Side-chain substitutions in a minibinder against a gene transfer agent family protein

The surface covered by the binder lay mainly on helices of the target, a gene transfer agent family protein from Alphaproteobacteria, and extended onto a strand and loop near its N-terminus. It presented aromatic, aliphatic and charged side chains to a helical minibinder of 63 residues.

Target sequence: MTHRVSKIWAGGEHDFALGLAELRALQKNCDAGPEVIMTRLRVGSWMVDDVIEVLRLGLIGAEMEPKEAGPLVTRTFEQYGAYALKLVAYEVITAALIVEADDPVGEPDGVEPMANRENGNSPESTVPGP

Starting binder sequence: RRAYFRALLEKYERKIANGEIVSKIDALMFVGEELQEAEENGDPDAIDATFDFYFWLQRKLAA

This is the structural model for those sequences.
């Protein structure tokens, strides 16, 4: 059921997975259901713990040692701030709650922006700058 | 909302050209700063566009 996702975020590149045990801990620690937490992150009514606990428990669920996960998230939060982390936190919790029905079988729902999807458009980057 | 996305893309590309965004982390920090501003302004269209931009950017960074 739970998929491990690999994400590049301010704390580096790590795997995250929120299994049932992690979702229950998240619910208990944030005193809100995971769907409520996801919604708070999306609409801007989030709490600091929504961000921290999603990432911490996500790292633990992907088999990072608990002793390492907490300090990594806290240190990263202190260095880069909440907004640098909330976007990846939202991505992690959506991956746990909204599982894609299919693998990349064509375009599941047109996930790429039209502006950068062309047969000859943006071959790799048409911007002059790097 | 589409206009906000284009404005974000233009700003992002300018910062790359100026050397203000060099690493993948710099790019993620840019989106975080834009989200903070959108939320502080209470502008739901800007918030939505910033999330759309983040997901687009993540696909680009993962490639």
């Amino acid at each position: 059921m739970t998929h491990r996702v690999s994400k590049i975020w301010a704390g580096g590149e790590h795997d995250f997975a929120l299994g049932l045990a992690e979702l229950r801990a998240l619910q208990k620690n944030c005193d809100a259901g995971p769907e409520v937490i996801m919604t708070r992150l999306r609409v801007g009514s989030w709490m600091v713990d929504d961000v921290i606990e999603v990432l911490r428990l996500g790292l633990i669920g992907a088999e990072m040692e608990p002793k390492e996960a907490g300090p990594l998230v806290t240190r990263t939060f202190e260095q880069y701030g909440a907004y640098a982390l909330k976007l990846v936190a939202y991505e992690v919790i959506t991956a746990a709650l909204i599982v894609e029905a299919d693998d990349p079988v064509g375009e599941p729902d047109g996930v790429e922006p039209m502006a950068n999807r062309e047969n000859g458009n943006s071959p790799e980057s048409t911007v002059p700058g790097p | 909302r589409r206009a906000y996305f284009r404005a974000l893309l233009e700003k992002y590309e300018r910062k790359i050209a100026n050397g203000e965004i060099v690493s993948k982390i710099d790019a993620l920090m840019f989106v975080g700063e834009e989200l903070q501003e959108a939320e502080e302004n209470g502008d739901p269209d800007a918030i939505d566009a910033t999330f759309d931009f983040y997901f687009w950017l993540q696909r680009k960074l993962a490639a």

Initially, binder helix 2 met target residues including I8, W9, Y80, Y83, K86 and L87, while helix 3 reached R42, Y90 and E91. All structures, and the direction of every change in binding, came from computation and were not checked by experiment. Each variant was made from, and compared with, the best design so far, termed the incumbent.

1. The substitution E39L, in binder helix 2, gave a poorer predicted binder. The glutamate had formed a salt bridge with target K86 and hydrogen bonds with W46 and Y83. Leucine rested against target G44 and Y83 but could supply neither charge nor a hydrogen-bond acceptor, which probably accounted for the decline.

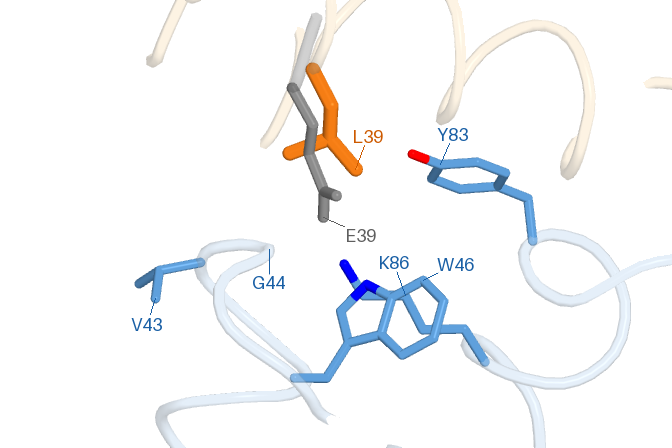
Binder substitution E39L, with the old side chain in gray, the new one in orange, and target V43, G44, W46, Y83 and K86 in blue. The close-ups each come from a single predicted structure, whose polar contacts are dashed; the text follows the consensus of the predictions, so the two can differ.

2. With E13D, E39P, D48N and R59E together, the modelled interface deteriorated sharply, and the binder could not be placed reliably. Binder E13 and R59 had made no lasting target contact, but E39 and D48 had paired with target K86 and R42, respectively. Removing both charges was a plausible cause, as was putting proline in a helix, although no substitution was isolated.

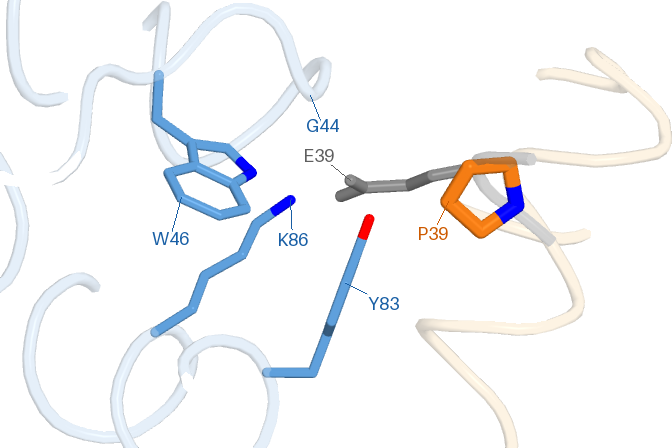
Binder substitution E39P beside target G44, W46, Y83 and K86.

3. The pair L28I and G32L was predicted to be harmful and left the binding geometry uncertain. Binder L28 had lain against target I8 and W9, while G32 had only grazed Y83 and L87. There may have been too little room for leucine in place of glycine, though altered branching at position 28 could also have contributed.

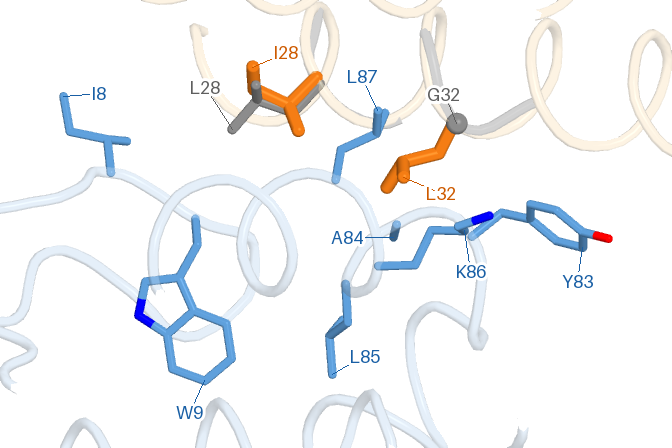
G32L and L28I superimposed on the earlier design's pose, with target I8, W9 and Y83 through L87.

4. F51D, in helix 3, was predicted to be harmless. The phenylalanine had contacted target R42, L87 and Y90; aspartate kept only Y90 and sat near the like charge of E91. The binder shifted and lost some helix 2 contacts, but its Y54 gained a hydrogen bond to the backbone of target I8, which L61 also reached. These gains may have offset the losses, and the incumbent was retained.

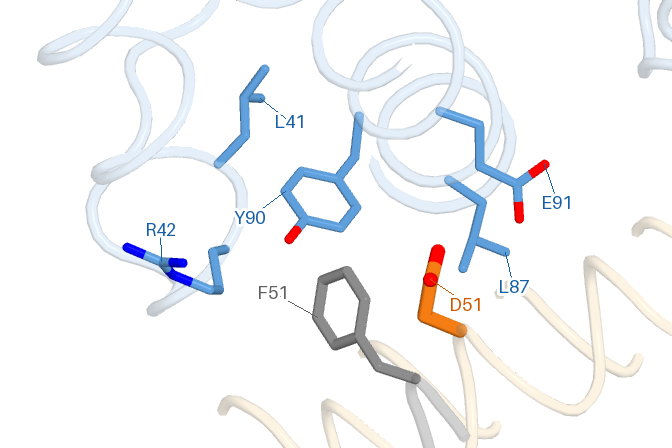
Binder substitution F51D among target L41, R42, L87, Y90 and E91.

5. I25Q left predicted binding about the same and was not kept. Glutamine touched target A10 and Y80 as isoleucine had, suggesting that the site could accommodate a polar side chain. Elsewhere, binder L61 gained contact with target I8, and M29 parted from target A84.

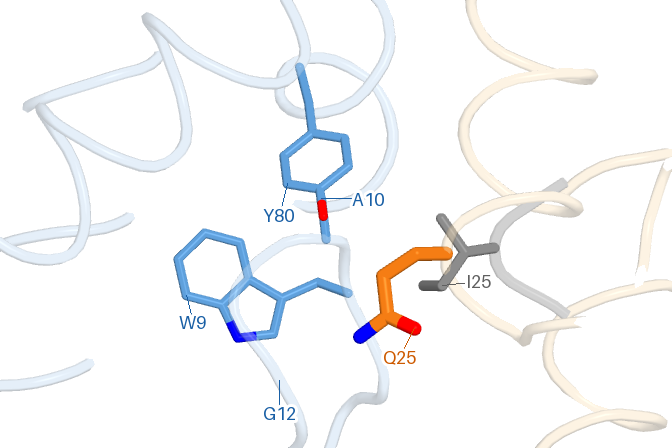
Binder substitution I25Q with target W9, A10, G12 and Y80.

6. Combining K24L with I25L produced neither a better nor a poorer predicted binder, so the incumbent stood. Binder L24 still met target I8, perhaps standing in for the hydrocarbon stem of lysine, and L25 still met A10 and Y80. Contacts from binder L28 to target I8 and from M29 to A84 lapsed without evident net cost.

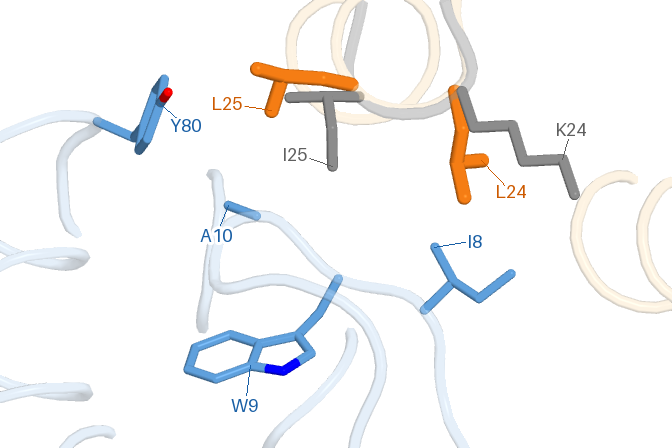
Binder substitutions I25L and K24L near target I8, W9, A10 and Y80.

7. The variant carrying E39R and D48E was a poorer predicted binder, with no dependable placement on the target. D48E preserved the charge that had paired with target R42, whereas E39R put a positive residue where an acid had faced K86. Repulsion there seemed the likelier explanation, but an effect of the longer side chain at position 48 could not be excluded.

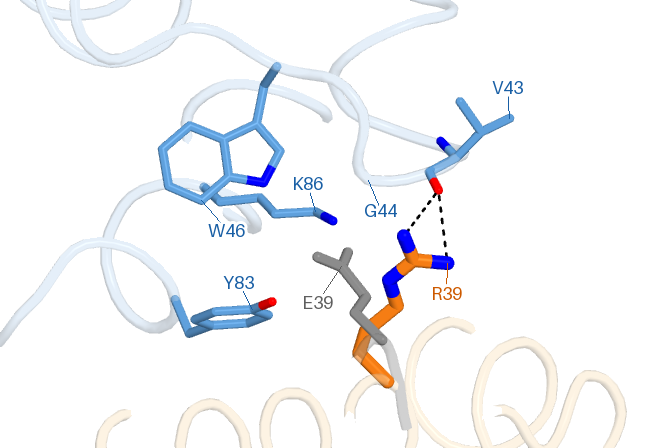
Binder substitution E39R with target V43, G44, W46, Y83 and K86.

8. L35F caused the modelled interface to deteriorate. Leucine had nestled against target Y83, K86 and L87, and phenylalanine retained only the latter two. The binder moved, and its E39 lost both the hydrogen bond to target W46 and its packing with Y83. The ring was probably too bulky to fit without disturbing its neighbours.

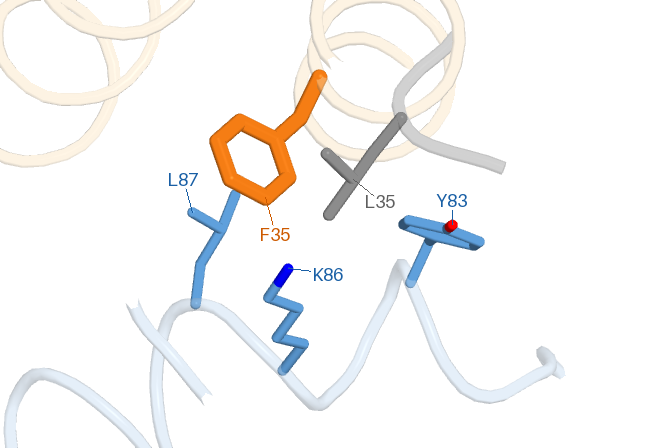
Binder substitution L35F against target Y83, K86 and L87.

9. L35I improved the modelled interface, and this variant became the incumbent. Isoleucine contacted target Y83 and L87 but no longer K86, while binder E39 lost its hydrogen bond and packing with Y83. These losses did not explain the gain, although a compact, β-branched side chain may simply have fitted this hydrophobic patch better.

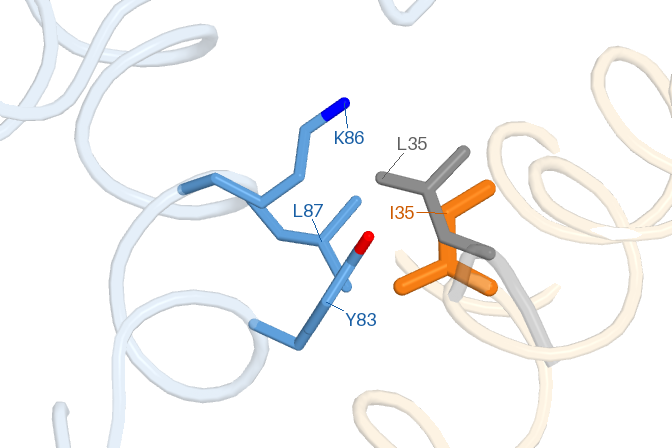
Binder substitution L35I against target Y83, K86 and L87.

10. On the new incumbent, I25L was predicted to be neutral and was not adopted. Leucine occupied the same site on target A10 and Y80, consistent with the tolerance already seen at this position.

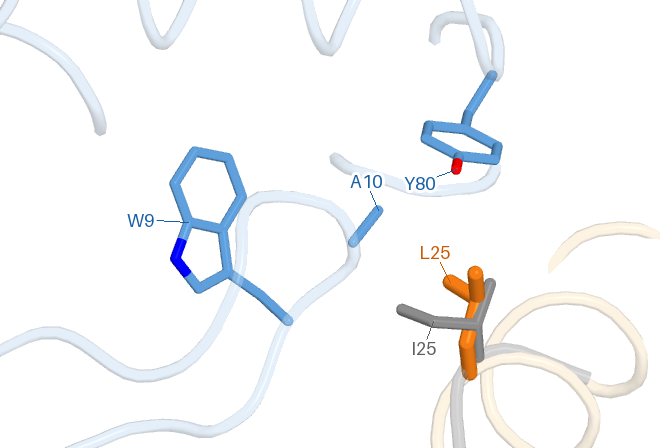
Binder substitution I25L beside target W9, A10 and Y80.

11. S23D and R59K together made no appreciable difference to predicted binding and were set aside. Neither binder position, one in a loop and the other in helix 3, engaged the target consistently before or after the change.

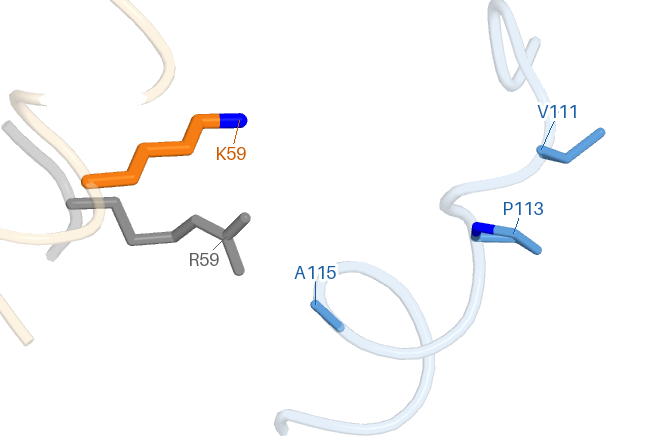
Binder substitution R59K, shown with target V111, P113 and A115.

12. M29L was predicted to be harmless, though it did not displace the incumbent. Methionine and leucine each leaned on target Y80, and either nonpolar side chain apparently served as a partner for the ring.

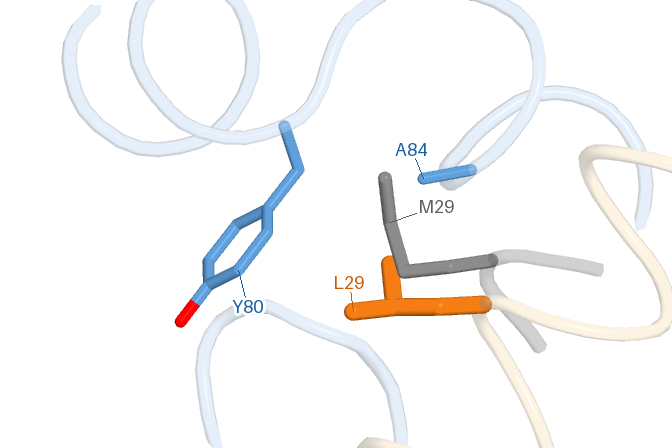
Binder substitution M29L beside target Y80 and A84.

13. A3N, I25L, W56R and R59K together yielded a far better predicted binder, and all four were carried forward. Binder L25 kept the contacts with target A10 and Y80. The other three positions had no persistent target contact in either design, although W56 had touched target P113 in the starting complex. The binder shifted, and its F55 lost contact with target E91. The earlier neutral results involving I25L and R59K pointed tentatively to A3N, W56R or a combined effect, but the contacts offered no explanation.

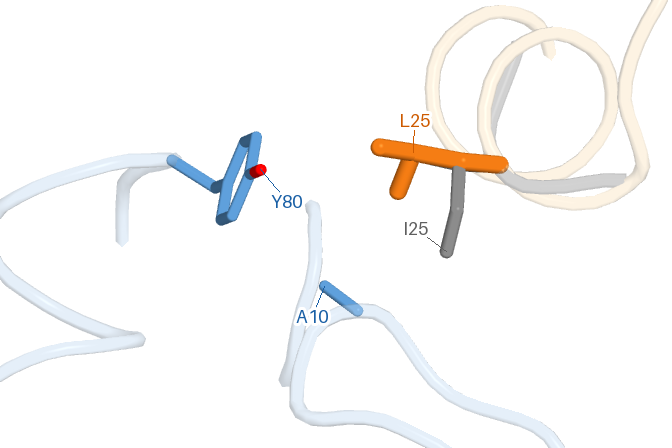
I25L with target A10 and Y80, the old binder superimposed on the new pose.

14. Introducing L28F with R56I was predicted to be harmful. Binder F28 met target I8 and W9 as leucine had, and position 56 still had no regular target partner. The binder moved, with F55 regaining target E91 and Q58 touching K7 and hydrogen bonding to E91, so added contacts did not ensure a better result. Either bulk at position 28 or the replacement of a charge by a hydrophobic group at 56 could have been responsible.

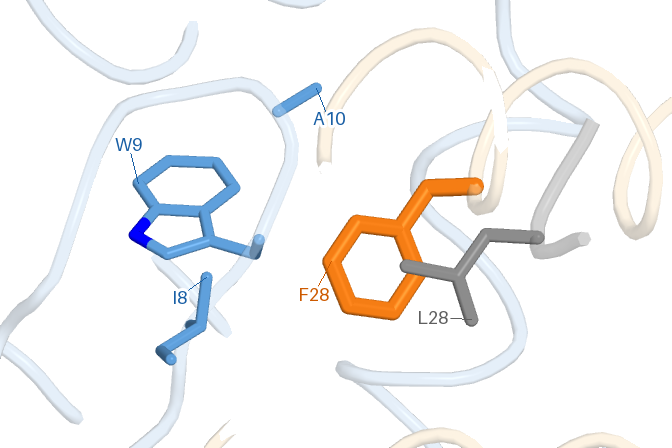
Binder substitution L28F near target I8, W9 and A10.

15. The combination of L9V, E13A, E39H and Y54R gave a much poorer predicted binder, whose position on the target was unresolved. Binder L9 and E13 had lacked stable target contacts. E39, however, had bonded to target W46 and K86, and Y54 had covered L87 while hydrogen bonding to E91 and the V88 backbone. Disruption at one or both of these sites was the probable cause.

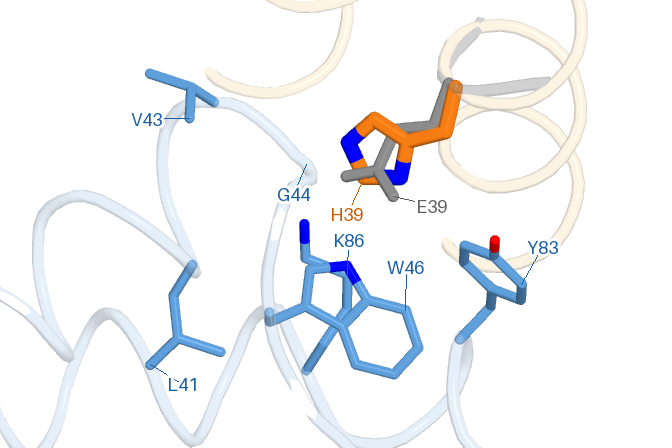
E39H superimposed on the earlier design's pose, with target L41, V43, G44, W46, Y83 and K86.

16. F5M with M29L was predicted to be helpful, and both entered the incumbent. Binder position 5, in helix 1, made no sustained target contact with either side chain. L29 kept target Y80 but gave up A84 as the binder shifted. Because M29L alone had been neutral in an earlier background, F5M or the combination may have adjusted the binder's own packing; the contacts did not reveal the cause.

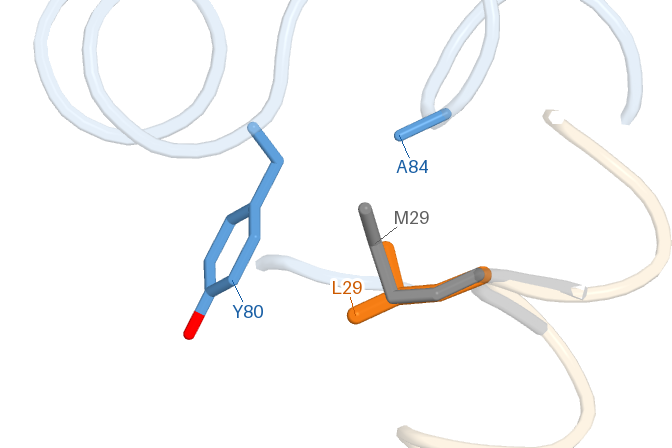
Binder substitution M29L with target Y80 and A84.

17. When E39L was made in this later background, the modelled interface deteriorated severely, and no reliable arrangement of the complex emerged. The glutamate had lain against target G44, Y83 and K86, with a hydrogen bond to W46 and a salt bridge to K86. As in the first variant, losing these polar interactions was the likely reason, and the predicted penalty was now larger.

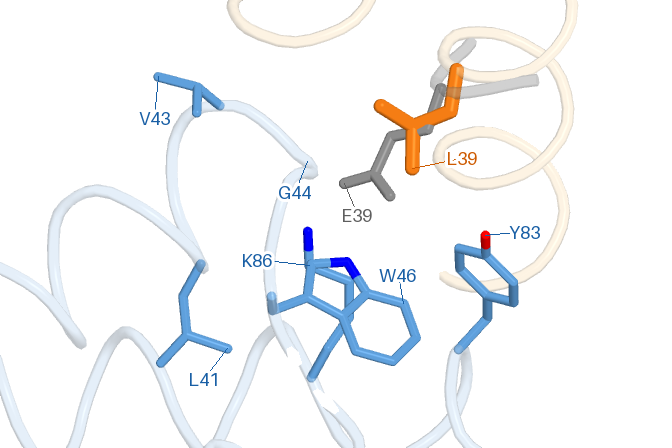
E39L superimposed on the earlier design's pose, with target L41, V43, G44, W46, Y83 and K86.

The best design overall was variant 16, which differed from the start by A3N, F5M, I25L, M29L, L35I, W56R and R59K. It was a far better predicted binder than the starting design, and its interface was modelled with confidence.

Final binder sequence: RRNYMRALLEKYERKIANGEIVSKLDALLFVGEEIQEAEENGDPDAIDATFDFYFRLQKKLAA

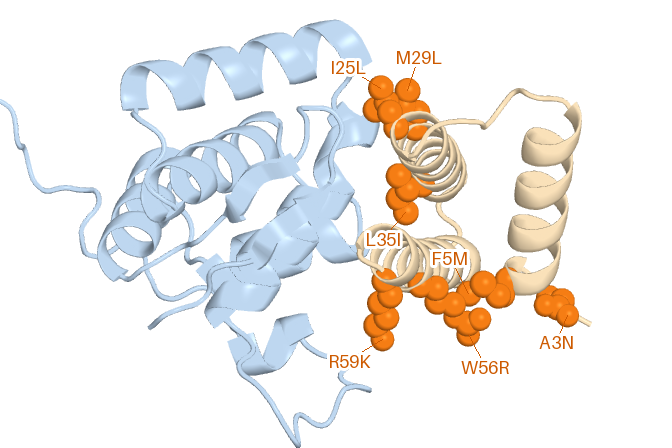
The final complex, with the target in pale blue, the binder in pale orange and side chains differing from the start as orange spheres.

The predictions favored a largely aliphatic face on binder helix 2, with L28 against target I8 and W9, L25 and L29 against Y80, V31 against L87, and I35 against Y83, K86 and L87. Shape mattered at position 35, where isoleucine was preferred to leucine and leucine to phenylalanine, whereas positions 24, 25 and 29 accepted the alternatives tried. The clearest preference was for glutamate at binder position 39, facing target W46 and K86: every variant that replaced it fared worse.

On helix 3, the favored design paired D48 with target R42, set Y54 against L87, V88 and E91, rested F51 and F55 on Y90, and linked Q58 to the backbone of I8. Of these, only F51 was varied alone, and it tolerated aspartate. Changes outside the contact surface also accompanied gains, although their separate roles remained unknown. Above all, the predictions argued against removing the acid at position 39 or placing a ring at 35, and more tentatively against adding bulk at 28 or 32 or replacing Y54.